# Reading a Binder Interface: DNA-Binding MarR Family Transcriptional Regulator from *Paenibacillus*

The target is a DNA-binding MarR family transcriptional regulator from *Paenibacillus*.

Target sequence: MSKEQNTTLLLNKLLCVSRQLKRSLQVMNIDPNLNNSTISVMFQLEHHSMKMNDIADYLCITLGAATSLVDKLERQHLVERVRSVEDRRIIFVQLTSTGKDKIQSLRNHILSEVRSIFNEVSNEDLQSYIHTAQSLEALLSAYNENVCKTT

Starting binder, the first working design: DNSALQFILKLAIFLYFLFYSDEFEGEDELDENLDHFVKKLSKFANLEEILKAANELESIVMSNGDFTDKEKEKARKFLRRLKKQIRKAIRRRQ

Structure prediction before any mutation:
């Protein structure tokens, strides 16, 4: 097969893998009141508080959509808004203690399901998957670096 | 290379679809966020390249036997709205 044909096949396989990953996460049924964006933001907030603009940028959505998402999480008592001591015009979003407990529970559930998915995969095959992912990551990083040099 | 750019654009559009296809309330919120997404993509590709990628992605998904009819219908609706935003952006440029 030509390189062009193999590149198209790679794209198709990445689309199919992404579709299956989404299905797997939906079957895990982490919490029917939370969706992809809320779970993703909560995992990110575990590391540090975020301004609303940072959340919008992180999710690649509008500021209005980010505000709506945070309002939903706040109504569920999972996040709270806190004014900066240094500049009271700045508002940070952070997890409440309830939000931190929820994320810990979700993480433990996800880890259990991931272990189940890969239970029958040999360490040798896992190492092969890691190597392939690293090679693809390196290729994309080199492409991004070259684009930056030419622009 | 245009082929590398097209590869990345199709993947980015598909991942955005998978992540957000069911998360926005109503068509107005969807359209606003798709316009935002188009603006972000336009920093790296011209609008015609983005439209081409959206059209080719649609063809790829619709011809893929692994996707259910329900999944194909969701993708078709999403890509129709995305292409609407791309074409609107082209008109604003003119």
């Amino acid at each position: 097969m030509s390189k062009e044909q193999n590149t198209t096949l790679l794209l198709n396989k990445l689309l199919c893998v992404s579709r299956q990953l989404k299905r797997s996460l939906q079957v895990m049924n982490i919490d029917p009141n939370l969706n992809n964006s809320t779970i993703s933001v909560m995992f990110q907030l575990e590391h540090h508080s975020m301004k609303m603009n940072d959340i919008a940028d992180y999710l690649c959505i509008t500021l209005g959509a980010a505000t709506s998402l945070v309002d939903k999480l706040e109504r569920q008592h999972l996040v709270e808004r806190v004014r900066s001591v240094e500049d009271r015009r700045i508002i940070f979003v952070q997890l409440t203690s309830t939000g931190k407990d929820k994320i810990q529970s979700l993480r433990n559930h996800i880890l259990s399901e991931v272990r189940s998915i890969f239970n029958e995969v040999s360490n040798e095959d896992l190492q092969s998957y890691i190597h392939t992912a690293q090679s693809l990551e390196a290729l994309l990083s080199a492409y991004n670096e070259n684009v930056c040099k030419t622009t | 290379d245009n082929s590398a750019l097209q590869f990345i654009l199709k993947l980015a559009i598909f991942l955005y679809f998978l992540f957000y296809s069911d998360e926005f309330e109503g068509e107005d919120e969807l359209d606003e966020n798709l316009d935002h997404f188009v603006k972000k993509l336009s920093k790296f590709a011209n609008l015609e390249e983005i439209l081409k990628a959206a059209n080719e992605l649609e063809s790829i998904v619709m011809s893929n036997g692994d996707f259910t009819d329900k999944e194909k219908e969701k993708a078709r609706k999403f890509l129709r709205r995305l292409k609407k935003q791309i074409r609107k952006a082209i008109r604003r440029r003119q």

The structures here, like the direction of every binding change, come from computation; no experiment has confirmed them.

## Helix 1 and its neighbours

I'm worried Lys10→Phe/Asp66→Trp might wreck binding. Should I be?

Yes, binding is predicted to worsen greatly. In the working design, Lys10 on binder helix 1 rests against target Leu11, while Asp66, in the loop before helix 4, hydrogen-bonds to target Arg19 through its backbone. With both changes, the model finds no dependable placement for either residue. Trp is much bulkier than Asp and may not fit there, but neither change can be blamed alone.

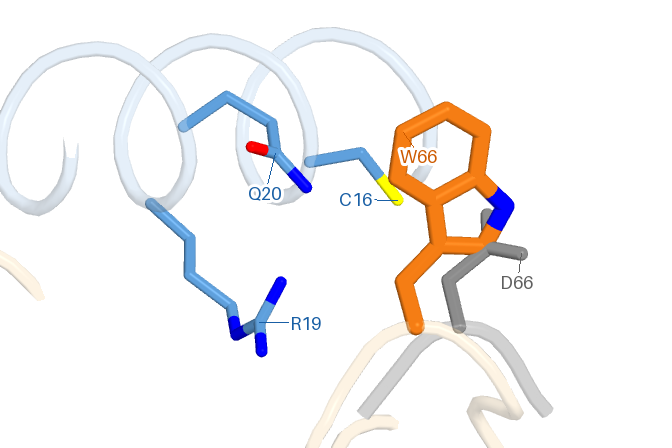
Close-up of Asp66→Trp with target Cys16, Arg19 and Gln20; the old side chain is gray, the new one orange and the target's residues blue. Here and below, any dashes link polar atoms that lie close in one sampled model; the discussion ignores those that don't recur across predictions.

Kindly let me know what you would expect Leu5→Val/Ile8→Ala/Phe14→Leu to do to the strength of binding, if anything.

Probably weaken it, and by a large margin, according to the prediction. All three residues sit on helix 1: Ile8 lies against target Tyr143, Leu5 only grazes that tyrosine, and Phe14 covers target Leu15. Afterwards, none has a reliable modelled position. Each change trims a nonpolar side chain, so lost greasy surface is a likely reason, with the shares unknown.

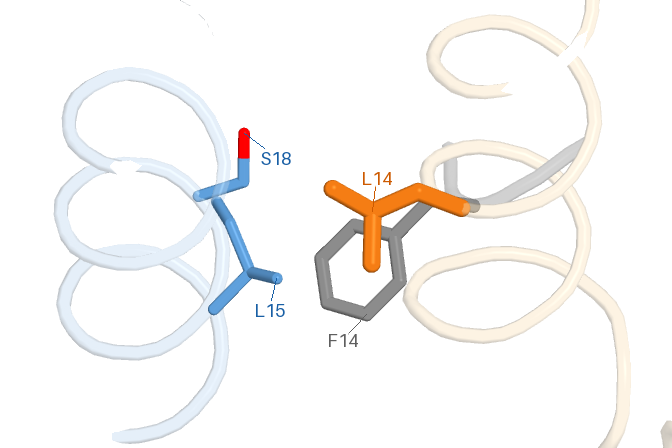
Close-up of Phe14→Leu with target Leu15 and Ser18.

I would like to ask, if you don't mind, whether Phe14→Trp/Leu15→Ile/Leu57→Met is bad news for the binding of the binder.

Yes, it's bad news: the predicted loss is large. On helix 1, Trp14 keeps Phe14's contact with target Leu15 and adds hydrogen bonds to that residue's backbone and to Ser18. Ile15 still only grazes Ser18, and Met57 on helix 3 gains contact with Leu15. Elsewhere, binder Leu11 loses target Leu14, and Tyr16 loses its hydrogen bond to the backbone of Cys60. Those losses may contribute, but the contacts do not fully explain so large a drop.

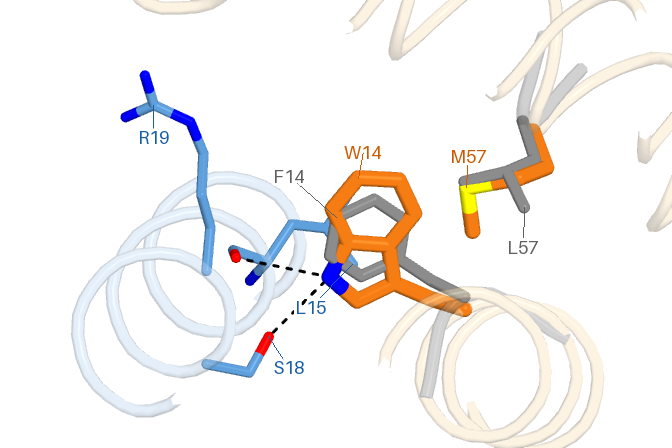
Close-up of Phe14→Trp and Leu57→Met with target Leu15, Ser18 and Arg19.

## The end of helix 1 and the loop after it

Tag the Tyr16→Trp/Tyr20→Ile/Glu23→Asp variant with one of: better, worse, tie.

Better, by prediction, so it becomes the working design. Tyr16, on helix 1, hydrogen-bonds to the backbone of target Cys60; Trp16 bonds to the backbones of both Leu59 and Cys60. Nearby, Ile20 keeps Tyr20's contact with Leu59 but gives up its hydrogen bond there and its contact with Ile61. In the loop, Asp23 still hydrogen-bonds to Ser37 but loses Asn36. Trp pairs a large ring with a group that can hydrogen-bond, which may help, though the three changes are not separated.

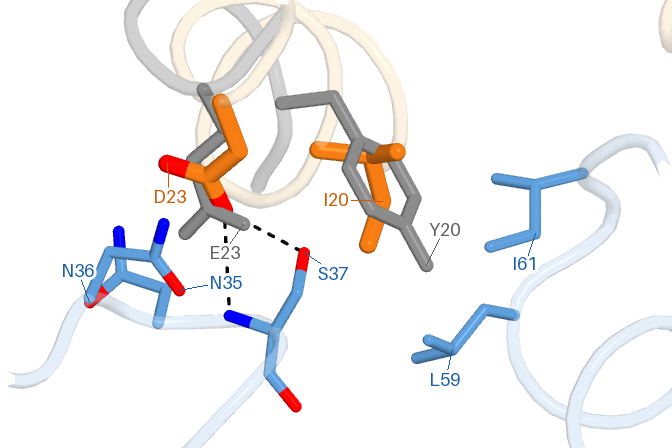
Close-up of Tyr20→Ile and Glu23→Asp with target Asn35, Asn36, Ser37, Leu59 and Ile61.

For binding to the target, is the Leu15→Ile/Leu18→Arg/Phe19→Leu variant an upgrade or a downgrade?

A downgrade, and a large one in the prediction. Leu18 on helix 1 touches target Ser18 and Lys22; Arg18 sits by Arg19 and Lys22 instead. Leu19 keeps Phe19's contact with Asn36 but loses Leu21 and Lys22, and Ile15 loses a faint touch on Ser18. Placing a positive charge beside positive target residues is a likely part of the problem.

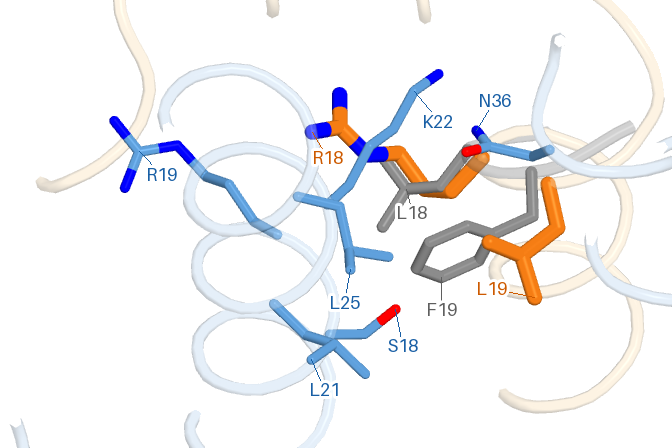
Close-up of Leu18→Arg and Phe19→Leu with target Ser18, Arg19, Leu21, Lys22, Leu25 and Asn36.

## Along helix 1, and across to Asp66

So if I introduce Asn2→Glu/Asp66→Glu, does binding go down?

No, it holds about steady in the prediction. Asn2, near the start of helix 1, merely brushes target Tyr143, and Glu2 loses even that. Glu66 keeps Asp66's contact with Cys16 and its backbone hydrogen bond to Arg19, and adds a salt bridge with Lys13. The exchange at 66 preserves the negative charge, which may be why little changes.

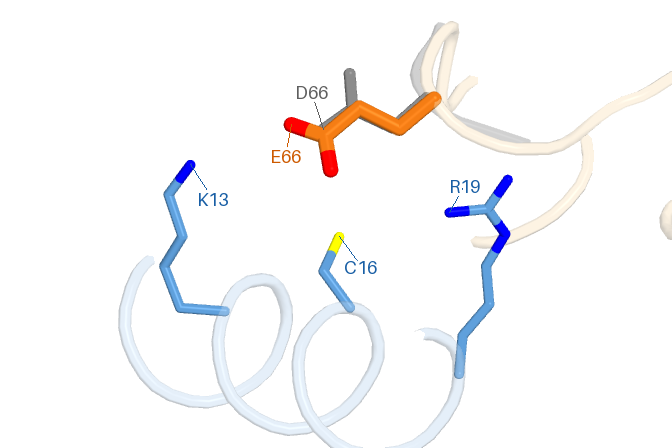
Close-up of Asp66→Glu with target Lys13, Cys16 and Arg19.

I'm worried Asn2→Arg/Ile20→Leu/Glu29→Pro might wreck binding. Should I be?

Yes, binding is predicted to worsen. On helix 1, Arg2 loses the faint touch on target Tyr143, while Leu20 keeps Ile20's contact with Leu59 and adds Ser37. On helix 2, Pro29 loses a slight contact with Ala65. Binder Phe19 also lets go of Asn36. Proline generally fits poorly within a helix, so it is one suspect, but the variant does not isolate it.

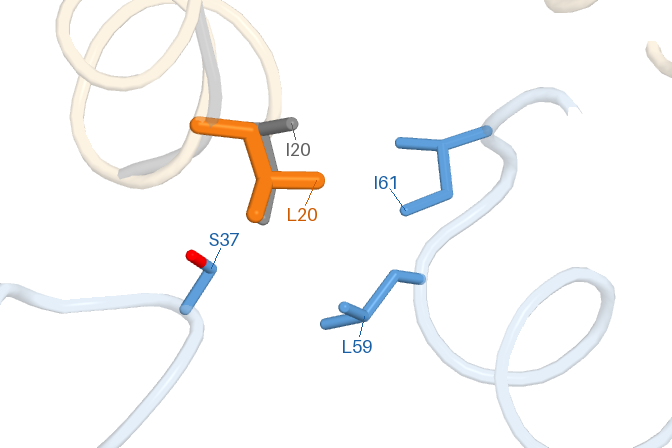
Close-up of Ile20→Leu with target Ser37, Leu59 and Ile61.

Kindly let me know what you would expect Leu5→Phe/Ile20→Leu to do to the strength of binding, if anything.

Probably weaken it, the prediction says. Phe5 only skims target Tyr143, just as Leu5 does, despite its larger ring. Leu20 again holds Leu59 and gains Ser37. Meanwhile, Trp16 loses its hydrogen bond to the backbone of Leu59, which may account for some of the drop.

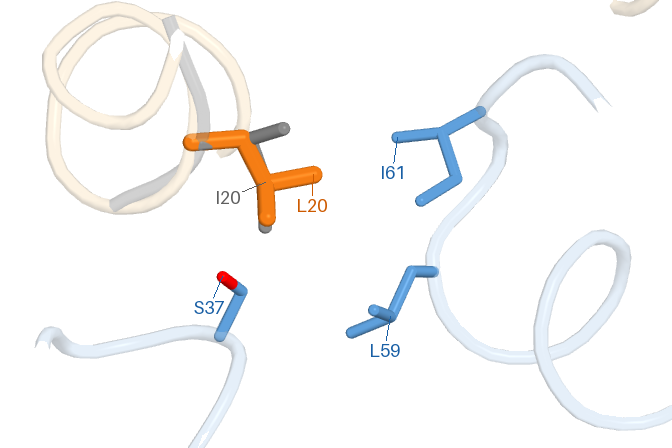
Close-up of Ile20→Leu with target Ser37, Leu59 and Ile61.

I would like to ask, if you don't mind, whether Leu11→Trp/Asp66→Gln is bad news for the binding of the binder.

No, neither good nor bad: predicted binding is about the same. On helix 1, Trp11 keeps Leu11's contact with target Leu14 and adds a hydrogen bond to Ser18. In the loop, uncharged Gln66 loses Cys16 but keeps the backbone hydrogen bond to Arg19. The gain and the loss may offset each other.

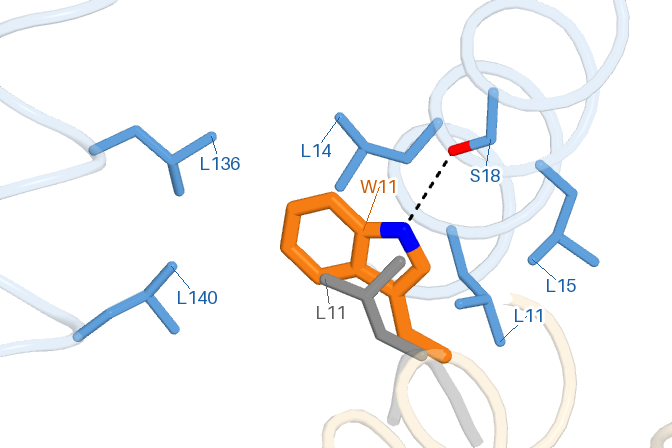
Close-up of Leu11→Trp with target Leu11, Leu14, Leu15, Ser18, Leu136 and Leu140.

## The loop after helix 1, and helix 2

Tag the Asp23→Glu/His36→Phe variant with one of: better, worse, tie.

Worse, by prediction. In the loop, Glu23 still hydrogen-bonds to the side chain of target Ser37 and adds Asn35, but loses the bond to Ser37's backbone. On helix 2, His36 hydrogen-bonds to the backbone of Ile61 and touches Ile61 and Thr62; Phe36 keeps those touches and adds Cys60, without the hydrogen bond. Phe's side chain cannot replace that bond, a probable contributor.

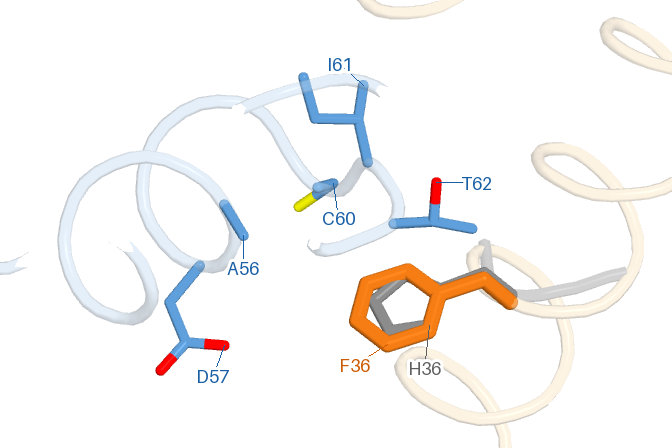
Close-up of His36→Phe with target Ala56, Asp57, Cys60, Ile61 and Thr62.

For binding to the target, is the Glu25→Ile/Asn33→Trp variant an upgrade or a downgrade?

A downgrade, with a large predicted loss. Asn33 on helix 2 touches target Ile61 and Thr62 and hydrogen-bonds to Thr62's side chain and backbone. Trp33 drops both bonds and Ile61, resting on Thr62 and Ala65 instead. In the loop, Ile25 loses Glu25's faint touch on Lys72. The missing hydrogen bonds are the likeliest reason, though the changes came together.

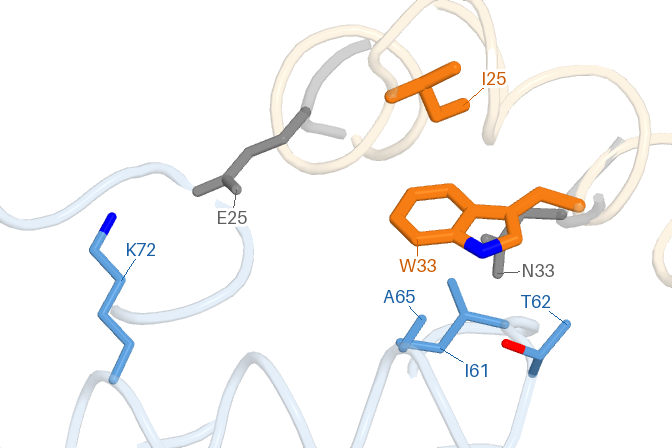
Close-up of Glu25→Ile and Asn33→Trp with target Ile61, Thr62, Ala65 and Lys72.

So if I introduce Phe7→Leu/Lys10→Met/Glu25→Ala, does binding go down?

Yes, it is predicted to drop. Phe7, on helix 1, spans target Thr7, Leu10, Leu11 and Leu14; Leu7 keeps only Thr7 and Leu11. Met10 retains Lys10's contact with Leu11, while Ala25 in the loop loses the slight touch on Lys72. The smaller side chain at 7 covers less of the leucine patch, a plausible reason among three changes.

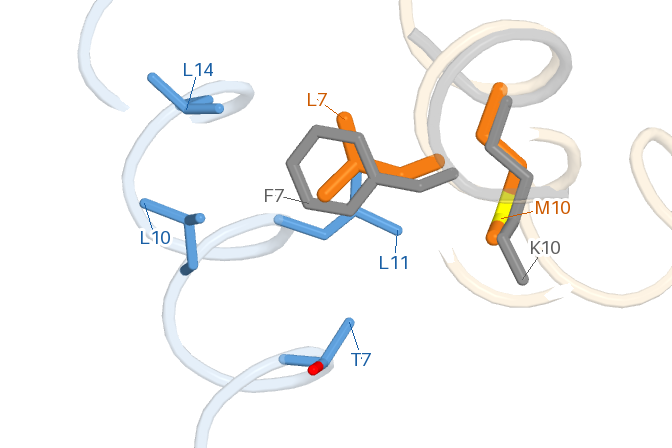
Close-up of Phe7→Leu and Lys10→Met with target Thr7, Leu10, Leu11 and Leu14.

I'm worried Trp16→Phe/Asp23→Glu/His36→Phe might wreck binding. Should I be?

Yes, binding is predicted to worsen. On helix 1, Phe16 loses Trp16's hydrogen bonds to the backbones of target Leu59 and Cys60, keeping only a glancing touch on Cys60. Glu23 in the loop holds its bonds to Ser37 this time and adds Asn36's backbone. On helix 2, Phe36 again lacks the bond to Ile61. Phe cannot hydrogen-bond through its side chain at either position, which may explain the loss.

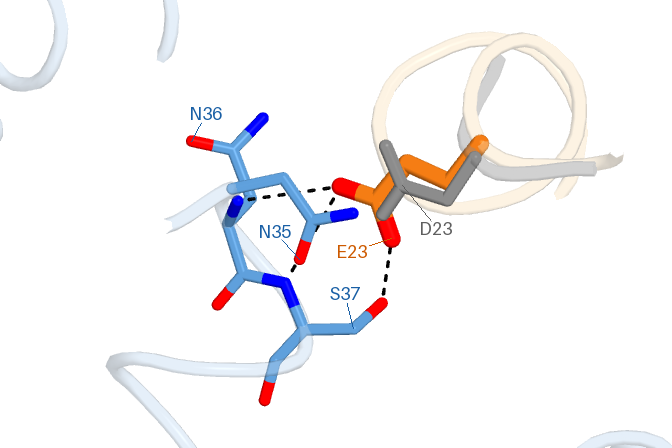
Close-up of Asp23→Glu with target Asn35, Asn36 and Ser37.

## Helix 2, helix 3 and the loops beyond

Kindly let me know what you would expect Phe44→Arg/Asn64→Leu to do to the strength of binding, if anything.

Probably strengthen it, according to the prediction, and this variant becomes the working design. Phe44, late in helix 2, only grazes target Val147; Arg44 lightly touches Val147, Cys148 and Thr151. In the loop after helix 3, Asn64 skims Asn12 and Cys16, whereas Leu64 settles firmly against both. A nonpolar side chain may suit Cys16 better, but the two changes are not separated.

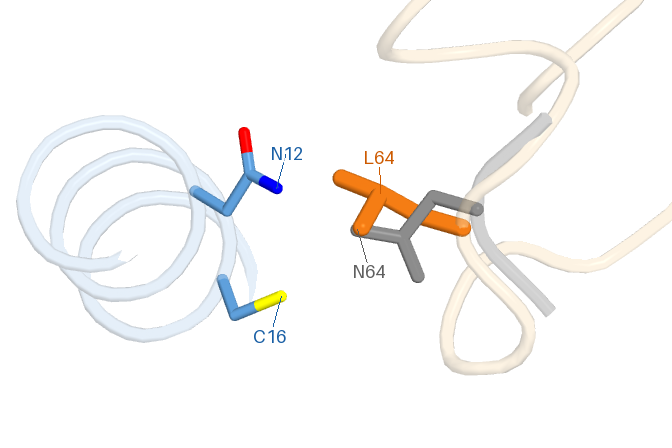
Close-up of Asn64→Leu with target Asn12 and Cys16.

I would like to ask, if you don't mind, whether Lys40→Tyr/Ile60→Phe/Glu71→Asp is bad news for the binding of the binder.

Yes, it's bad news, by prediction. On helix 2, Lys40 forms a salt bridge with target Asp57; Tyr40 touches Cys60 instead. Phe60 on helix 3 presses more firmly on Asn12 and Leu15. On helix 4, Asp71 keeps Glu71's salt bridge with Arg19 but loses the one with Arg23. Uncharged Tyr cannot pair with Asp57, so weaker charge pairing is a reasonable explanation.

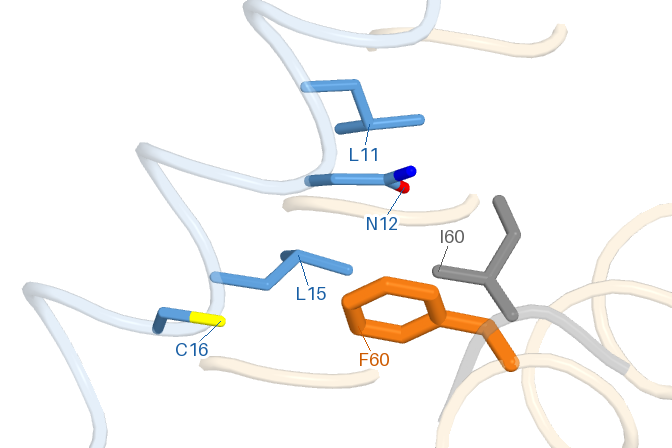
Close-up of Ile60→Phe with target Leu11, Asn12, Leu15 and Cys16.

Tag the Phe19→Trp/Ile60→Met variant with one of: better, worse, tie.

Tie, as predicted. On helix 1, Trp19 keeps Phe19's contacts with target Leu21, Lys22 and Asn36, then adds Leu25 and a hydrogen bond to Ser18. On helix 3, Met60 firms up Ile60's light contacts with Leu11, Asn12 and Leu15. The contacts look richer, and they do not explain why no gain is predicted.

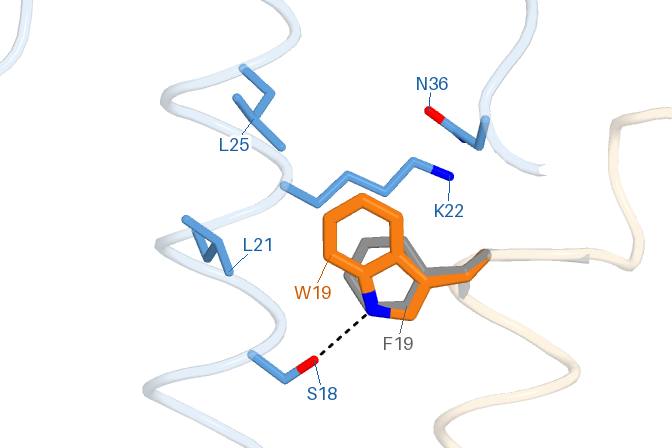
Close-up of Phe19→Trp with target Ser18, Leu21, Lys22, Leu25 and Asn36.

For binding to the target, is the Gly26→Asn/Ile60→Met/Asp66→Glu variant an upgrade or a downgrade?

Neither; the prediction is a sideways move. Loop residue 26 touches nothing on the target before or after. Met60 again firms up contact with Leu11, Asn12 and Leu15. Glu66 keeps Cys16 and the backbone hydrogen bond to Arg19 but loses the one to Arg23, and Glu71 loses its salt bridge with Arg23. These gains and losses may cancel.

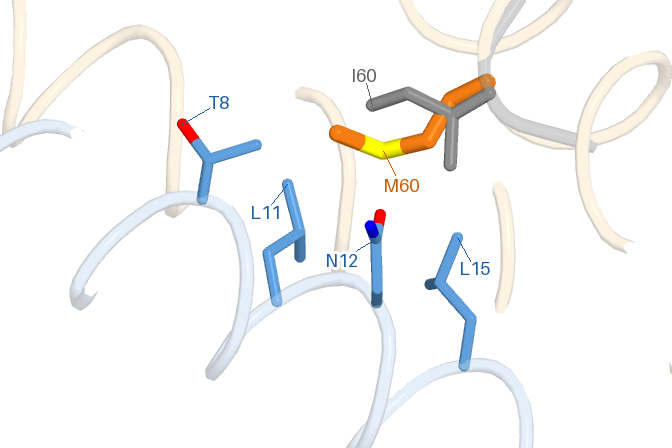
Close-up of Ile60→Met with target Thr8, Leu11, Asn12 and Leu15.

So if I introduce Ser3→Met/Ile8→Val/Asp66→Glu, does binding go down?

No, it is predicted to hold steady. On helix 1, Met3 gains target Glu4 and Thr7, where Ser3 touches nothing; Val8 keeps Tyr143 but loses Leu140. In the loop, Glu66 retains Cys16 and Arg19 but not Arg23. Val is only slightly smaller than Ile and equally nonpolar, which may be why the change is tolerated.

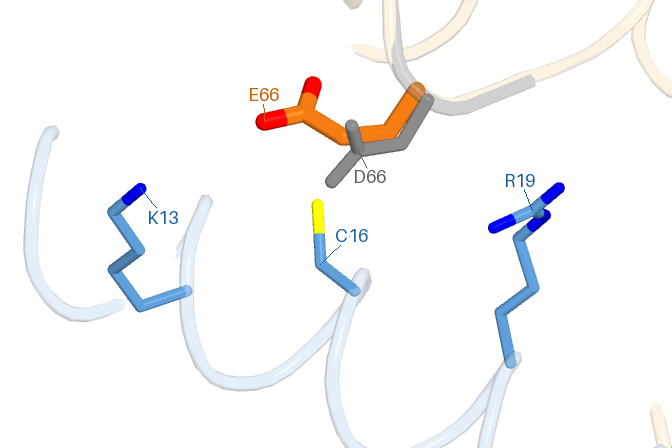
Close-up of Asp66→Glu with target Lys13, Cys16 and Arg19.

## The overall best design

The best design is the working design set by Phe44→Arg/Asn64→Leu, which also carries Tyr16→Trp/Tyr20→Ile/Glu23→Asp. Its binding is predicted to be far stronger than the starting binder's.

Final binder sequence: DNSALQFILKLAIFLWFLFISDDFEGEDELDENLDHFVKKLSKRANLEEILKAANELESIVMSLGDFTDKEKEKARKFLRRLKKQIRKAIRRRQ

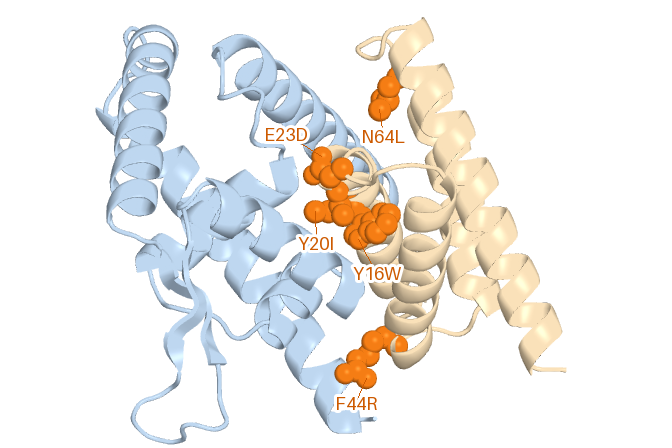
The whole final complex, with the target pale blue, the binder pale orange and the side chains that differ from the start shown as orange spheres.

## What this target wants from a binder

The predictions favor a nonpolar face on binder helix 1. Phe7 spans the target's Leu10, Leu11 and Leu14, Ile8 meets Tyr143, and Phe14 covers Leu15. Trimming these residues appears in weaker variants, although Val is tolerated at 8, and Trp is tolerated at 11. At 19, an aromatic side chain seems to suit the surface around Leu21, Lys22 and Asn36. Leu fits at 18, where a positive charge would face Arg19 and Lys22.

Around target residues 59 to 62, the predictions favor side chains that can hydrogen-bond: Trp16, Asn33 and His36. Purely nonpolar Phe at 16 or 36, or bulky Trp at 33, appears only in weaker variants, always alongside other changes.

Charge should complement the target: Lys40 opposite Asp57, and Glu71 opposite Arg19 and Arg23. An acid at 23 serves Ser37, with Asp tentatively preferred over Glu. Leu64 seems to suit Asn12 and Cys16. Position 66 is forgiving, accepting Asp, Glu or Gln, perhaps because its backbone makes the lasting bond to Arg19; Trp there is a risk.

Finally, extra contacts alone are a poor guide. Several variants gain them with no predicted benefit, and because every variant combines changes, these lessons remain inferences.